The target is a bacterial tetratricopeptide repeat protein: MISNIHNIYLRGERAYKNNKFGEAKKHLMSVVEHDTNHYASYLLLFEILNNSQSSQLQQVVKELKRINPAIVLEYKPVPKPKKISKEVNLVTISYIKLMLLQGKIIKAKRSLNTIINHGKTKKQILEAKKILKDLN

The starting binder is a nanobody: QVQLQESGGGLVQAGGSLRLSCAASGTRISLYTMGWYRQAPGKEREFVATIEADGDTDYADSVKGRFTISRDNAKNTVYLQMNSLKPEDTAVYYCAVLKEYDPIEIYWGQGTQVTVSS

Here is the predicted structure of the unmutated complex.
């Protein structure tokens, strides 16, 4: 059990060092599900989540402060955009799929159109177009 | 490994109330978005409510003001308080854990029947 958790952590740490943040998050979340006190995993999760507007960040911060009450965390939230074009930096295809599963179709379509019109990569734009086509 | 067990369903008259519970094992619900969905006979499963890890909630328009989602992380349990029930709320209600990976992973409960009589 403990050696299994350590190996999962090492996979998460390696993925993080290789900038594979989605893979890292999945491994590190699995660690903390089985070991609620796995401090190193919470530290890496904080780094991954702090660069996004994720509801999970607050829970990770709570866990870090529970384990180490003296911790000093530099919380740097992504600035809220005043224009719809800046919201693209905060919205991912994964979160749009979650909106669709939640039945937030109008919100999801708005976010898809934002990515199509203001997206940073052609890959994101193409995937957003495919999803929007399937909704219409 | 992830297991979700709903309870608290039943038969209730219109205008009545029910409280659904969903006990989870094999996952820590505090880390994830939890949701309630429902499926009426002959219809597709539809969104009812979600509660995110930070406590942010969202509701389908048809249930806003009548339903309240909540969670108790210490008991690893999520709740749906349903007030002012209407016959159109009749459905099998499903609990879900939504793990925000790419692709998104969803784990469903077995469902509990809610029947609202006129």
């Amino acid at each position: 059990m403990i050696s299994n958790i350590h190996n999962i952590y090492l996979r998460g740490e390696r993925a993080y060092k290789n900038n594979k943040f989605g893979e890292a998050k999945k491994h590190l979340m699995s660690v903390v599900e089985h070991d609620t006190n796995h401090y190193a995993s919470y530290l890496l999760l904080f780094e991954i989540l702090n660069n996004s507007q994720s509801s999970q960040l607050q829970q990770v911060v709570k866990e870090l402060k529970r384990i180490n009450p003296a911790i000093v965390l530099e919380y740097k939230p992504v600035p809220k955009p005043k224009k719809i074009s800046k919201e693209v930096n905060l919205v991912t295809i994964s979160y749009i799929k979650l909106m669709l599963l939640q039945g937030k179709i109008i919100k999801a379509k708005r976010s898809l159109n934002t990515i199509i019109n203001h997206g940073k990569t052609k890959k994101q734009i193409l995937e957003a177009k495919k999803i929007l086509k399937d909704l219409n | 490994q992830v297991q979700l067990q709903e309870s608290g369903g039943g038969l209730v008259q219109a205008g009545g109330s029910l409280r659904l519970s969903c006990a989870a094992s094999g996952t820590r619900i505090s880390l994830y978005t939890m949701g309630w969905y429902r499926q009426a006979p002959g219809k597709e499963r539809e969104f009812v409510a979600t509660i995110e890890a930070d406590g942010d909630t969202d509701y389908a328009d048809s249930v806003k003001g009548r339903f309240t989602i909540s969670r108790d992380n210490a008991k690893n349990t999520v709740y749906l308080q349903m007030n002012s029930l209407k016959p159109e709320d009749t459905a099998v209600y499903y609990c879900a854990v939504l793990k925000e990976y790419d692709p998104i992973e969803i784990y469903w409960g077995q469902g509990t029947q809610v029947t609202v009589s006129s």

The site is largely helical. Binder CDR1 lies near target Met29 and Glu33, CDR2 near target Ser55 and Gln102, and CDR3 across target Lys25, Lys26 and Leu98. Numbering runs sequentially along each chain, not by an antibody scheme. Nobody has measured binding here; every structure and outcome is a computed prediction. Each mutant is built on, and compared with, the best design so far, called the parent.

True or false: the T27R/E100W mutant and the parent bind about equally? False; the mutant is predicted to bind far worse. In the parent, CDR1 Thr27 hydrogen-bonds to target Glu33, while CDR3 Glu100 rests on target Leu98 and bonds through its backbone to target Lys25. Both replacements are bulkier and may not fit, but the mutant has no reliable placement to inspect.

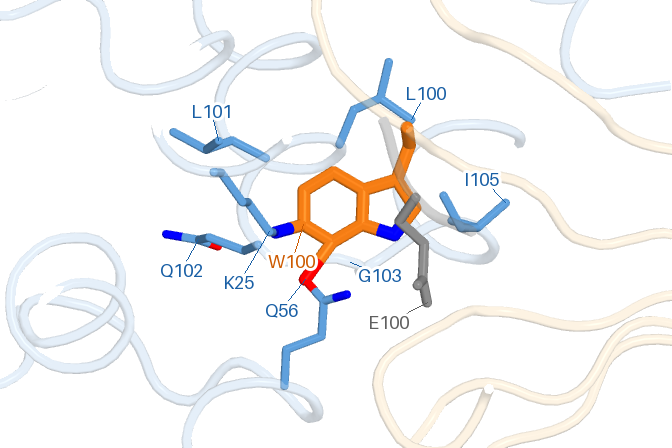
E100W near target Lys25, Gln56 and Leu101, with the old side chain gray, the new one orange and target residues blue. Here and below, any dashes link polar atoms that lie close in one sampled model; a bond that most other predictions lack is treated as absent in the text.

Does G26L/Y101R bind more tightly or more loosely than the parent? Much more loosely, by prediction. CDR1 Gly26 only grazes target Glu33, but CDR3 Tyr101 lies against target Lys25, Lys26 and Met29. Arginine would bring positive charge between those lysines, a plausible liability, though the mutant's position is too uncertain to confirm it.

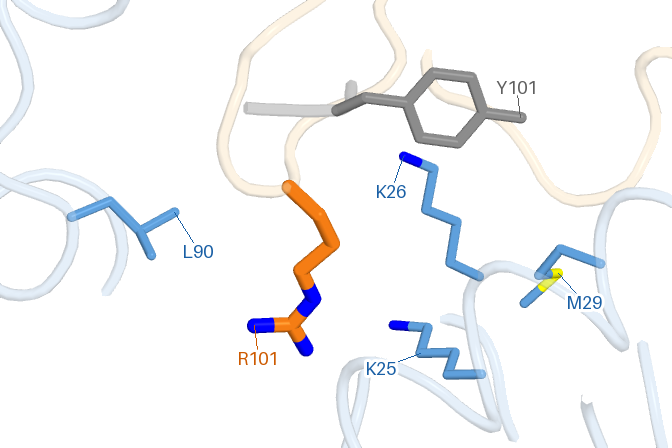
Y101R near target Lys25, Lys26 and Met29.

Is D102N/E105L, in CDR3, at least as good as the parent? No, its predicted binding falls far short. Binder Asp102 hardly meets target Ser94, whereas binder Glu105 forms a salt bridge with target Lys26. No dependable complex emerges, perhaps because two negative charges vanish beside a lysine-rich surface.

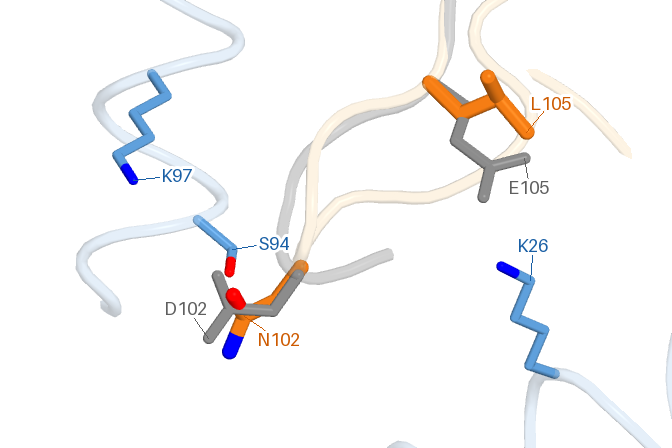
D102N and E105L laid onto the parent's pose, with target Lys26, Ser94 and Lys97.

Does Y101F compromise binding? No, it is a predicted improvement, and the mutant becomes the parent. Phenylalanine keeps tyrosine's packing against target Lys25, Lys26 and Met29, and binder Glu100 gains contact with target Gln56. An aromatic ring suits methionine and the hydrocarbon stems of lysines, but these contacts do not show why removing the hydroxyl helps.

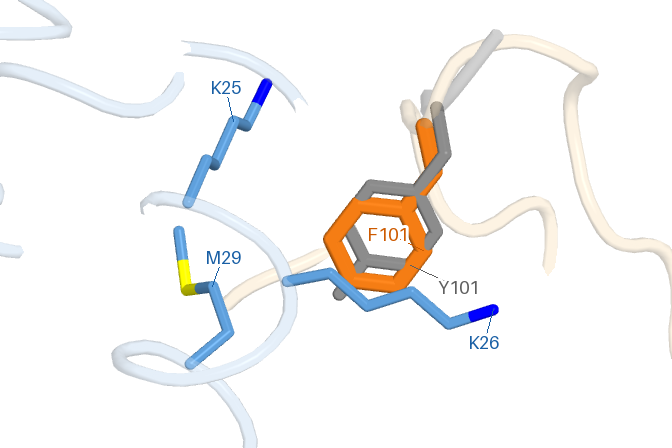
Y101F beside target Lys25, Lys26 and Met29.

What is the expected outcome of L31F/P103D? Probably diminished binding, so the parent stays. CDR1 Leu31 packs against target Met29 and Glu33; phenylalanine leaves the glutamate and adds target Val32, Tyr42, Gln59 and Val60. CDR3 position 103 makes no lasting contact before or after. The binder shifts, and its Glu52 and Asp54 lose contacts with target Ser55, which may outweigh the extra packing.

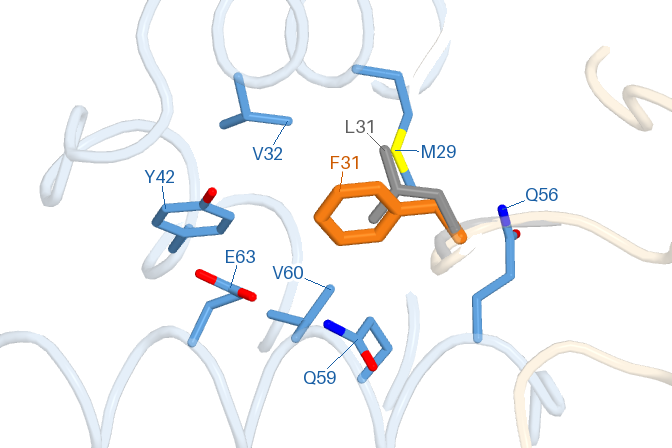
L31F with target Met29, Val32, Tyr42 and Gln59, the old binder laid onto the new pose.

True or false: the CDR2 mutant E52F/D54S binds about as well as the parent? True, in the model, and the parent is kept. Binder Phe52 trades glutamate's hydrogen bond to target Ser55 for packing on target Pro81. Binder Ser54 keeps aspartate's backbone bond to target Ser55 but loses target Gln58. As the pose moves, binder Asp58 pairs with target Lys83, and gains seem to balance losses.

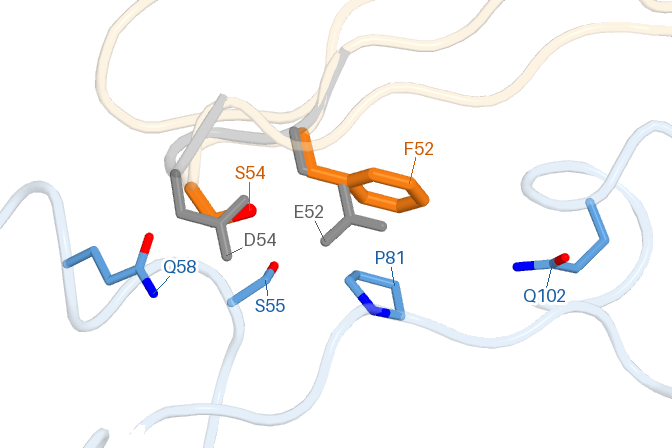
E52F and D54S with target Ser55, Gln58 and Pro81, the old binder laid onto the new pose.

Would D58S/P103D tighten or loosen binding? It is predicted to tighten it, and both substitutions carry forward. Binder Asp103 forms a salt bridge with target Lys97, where proline had no stable contact. CDR2 position 58 only brushes target Gln102 and Lys104, as either the parent's aspartate or serine. The binder shifts, its Glu52 pairing with target Lys104 and its framework Tyr37 bonding to the backbone of target Leu101. Better charge pairing is a reasonable explanation, but Asp103 made no such bridge alongside L31F, so neither substitution earns sole credit.

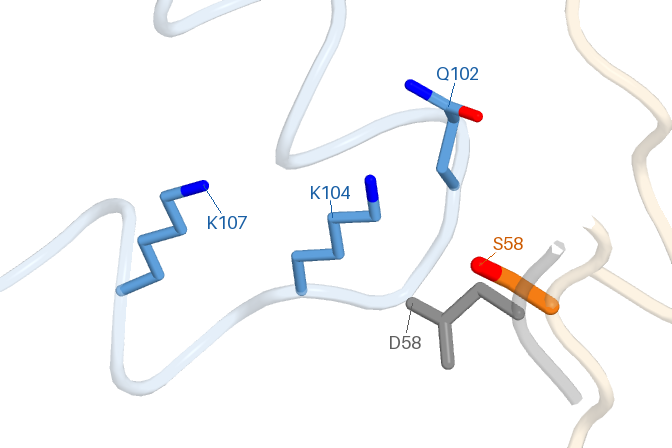
D58S near target Gln102, Lys104 and Lys107.

Does L98G/E100N at least match the parent? No, it is computed to be far weaker, with no credible docking. In this parent, binder Leu98 packs against target Leu98 and Leu101, while binder Glu100 forms a salt bridge with target Lys25 and a hydrogen bond with target Ser94. Glycine removes the hydrophobic side chain and asparagine the charge; either loss could matter.

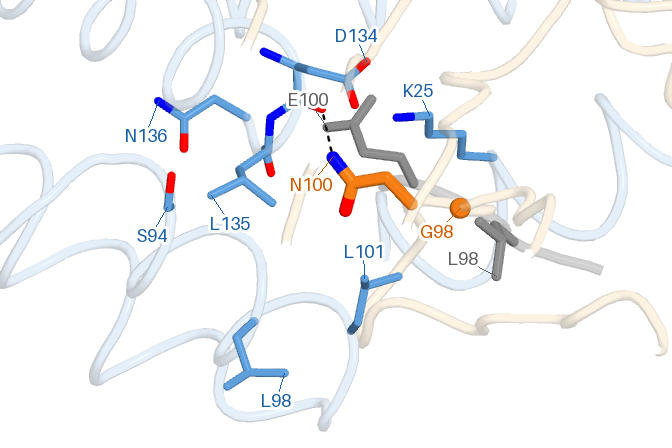
L98G and E100N with target Lys25, Ser94, Leu98 and Leu101.

Does L31R/D54F harm binding? Yes, severely, according to the model, which cannot place the mutant with confidence. Binder Leu31 packs against target Met29 and Glu33, and binder Asp54 against target Ser55 and Gln58. A charge beside methionine, or a large ring on that polar patch, may be poorly accommodated.

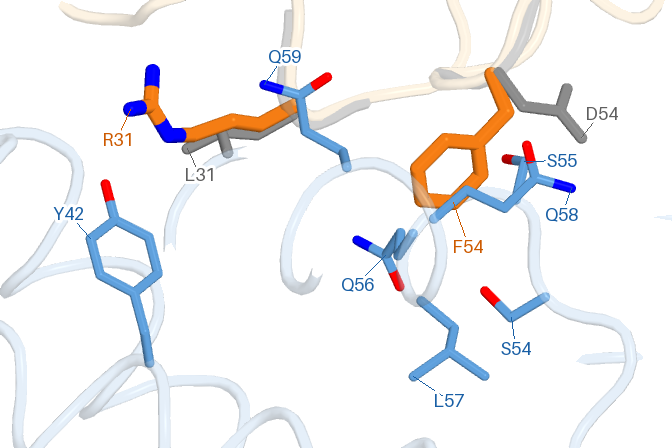
L31R and D54F laid onto the parent's pose, with target Tyr42, Ser55, Gln56 and Gln58.

What should we expect from F101V/I104F? A large predicted loss of binding. Binder Phe101 covers target Lys25, Lys26 and Met29, and binder Ile104 fits against target Lys97, Leu98 and Leu101. Both replacements are hydrophobic, yet no trustworthy pose results, suggesting that size and shape also matter in CDR3.

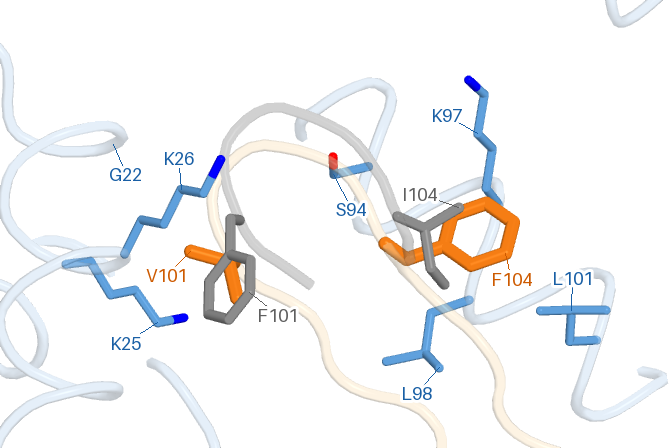
F101V and I104F with target Lys25, Lys26, Lys97, Leu98 and Leu101.

True or false: I29V/F101Y binds about as well as the parent? False; it is predicted to bind better and becomes the parent. CDR1 position 29 has no persistent target contact with either residue. Binder Tyr101 retains phenylalanine's packing and its backbone hydrogen bond to target Ser94, while binder Arg28 loses a backbone bond to target Glu33. The contacts leave the gain unexplained. Since Y101F helped earlier, the choice of ring may depend on the surrounding sequence.

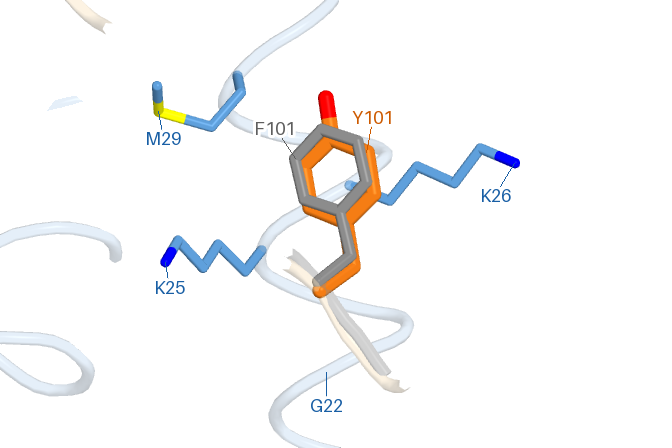
F101Y beside target Gly22, Lys25, Lys26 and Met29.

Is binding tighter or looser with T50S? Neither; it is modelled as about equal, and the parent stays. At this CDR2 position, serine preserves threonine's hydrogen bond and packing with target Gln102, although binder Ile104 loses touch with target Leu101. Threonine's methyl group appears dispensable.

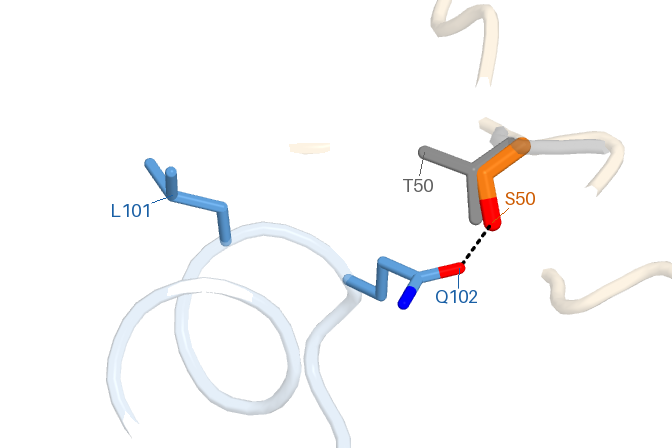
T50S beside target Leu101 and Gln102.

Is T50I/D54N as good as the parent or better? No, it is predicted to be much worse. Binder Ile50 has no hydroxyl and loses target Gln102, as do binder Thr33, Phe47 and Glu52 in the shifted pose. Binder Asn54 keeps aspartate's packing and gains a backbone bond to target Ser55. Given the tolerance of Ser50, the missing hydroxyl is the likelier cause, though it is not tested alone.

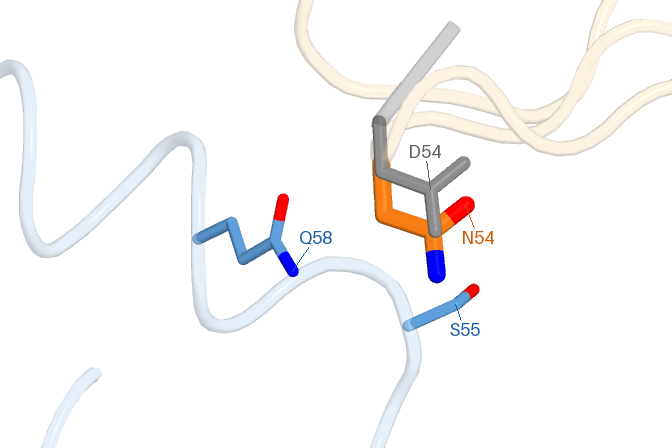
D54N beside target Ser55 and Gln58.

Does A53G/D103N weaken binding? Yes, greatly, in the prediction. CDR2 Ala53 rests against target Gln56, whereas glycine merely skims target Gln59. Binder Asn103 gives up aspartate's salt bridge to target Lys97 and hardly reaches target Ser94. New hydrogen bonds from binder Glu52 and Ser58 to target Gln102 apparently cannot compensate.

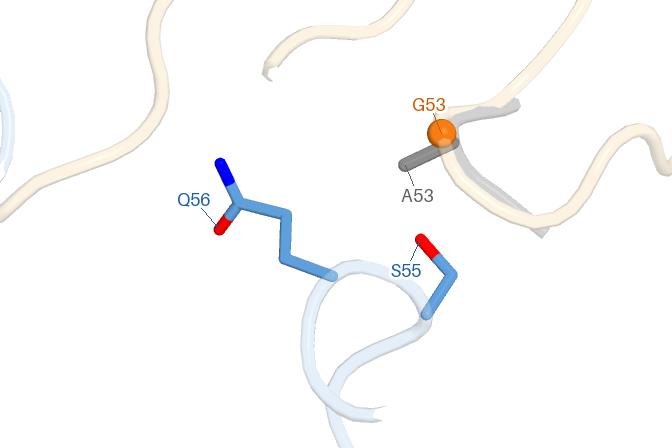
A53G near target Ser55 and Gln56.

What outcome is expected for S30F/I106F? Greatly diminished binding is predicted. CDR1 Ser30 only grazes target Gln59, while phenylalanine packs against target Tyr42, Gln59 and Glu63. CDR3 position 106 leaves target Leu101 for target Asn89 and Leu90. The binder adopts a different pose, so the rings may gain their contacts at the expense of the original fit.

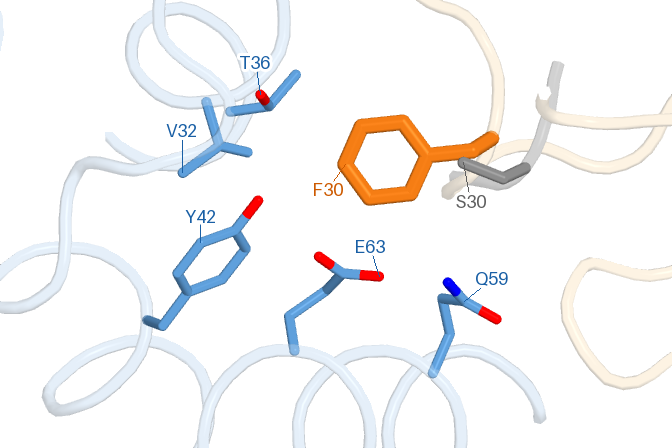
S30F with target Tyr42, Gln59 and Glu63, the old binder laid onto the new pose.

True or false: Y32V/Y101S and the parent bind about equally? False; predicted binding is far worse, with no convincing placement. Both binder tyrosines pack against target Met29, and Tyr32, in CDR1, also hydrogen-bonds to target Glu33. The smaller replacements would presumably leave that methionine poorly covered.

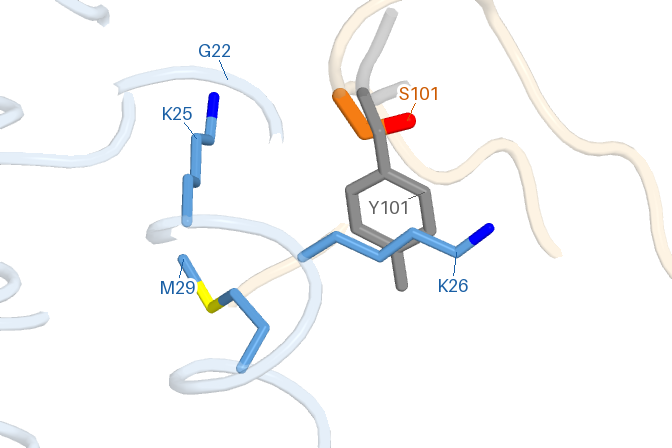
Y101S near target Gly22, Lys25, Lys26 and Met29.

The best design carries I29V, D58S and P103D, with position 101 back at tyrosine, and is predicted to bind far better than the starting nanobody: QVQLQESGGGLVQAGGSLRLSCAASGTRVSLYTMGWYRQAPGKEREFVATIEADGDTSYADSVKGRFTISRDNAKNTVYLQMNSLKPEDTAVYYCAVLKEYDDIEIYWGQGTQVTVSS

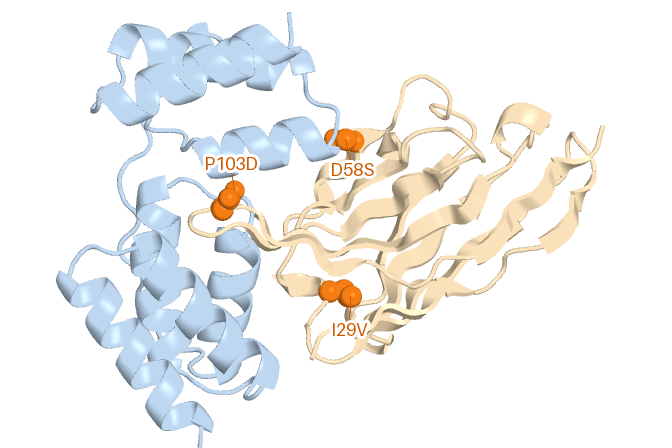
The final complex, with the target pale blue, the binder pale orange and side chains that differ from the start as orange spheres.

For this target, the predictions favor a hydrophobic core bordered by complementary charges. Around target Met29, they favor binder Leu31, Tyr32 and either tyrosine or phenylalanine at 101. Over target Leu98 and Leu101, they favor aliphatic side chains at binder positions 98, 104 and 106. Acidic binder residues 52, 100, 103 and 105 pair with target Lys104, Lys25, Lys97 and Lys26 respectively, while binder Arg28 and Lys99 meet target Glu63 and Glu33. Target Gln102 suits a small hydroxyl-bearing side chain at binder position 50.

The predictions discourage neutralizing the CDR3 acids, shrinking the aromatics, putting positive charge at binder position 31 or 101, and adding bulky rings just to gain contacts. Most of these warnings come from paired substitutions, so the blame attached to any single position remains an inference.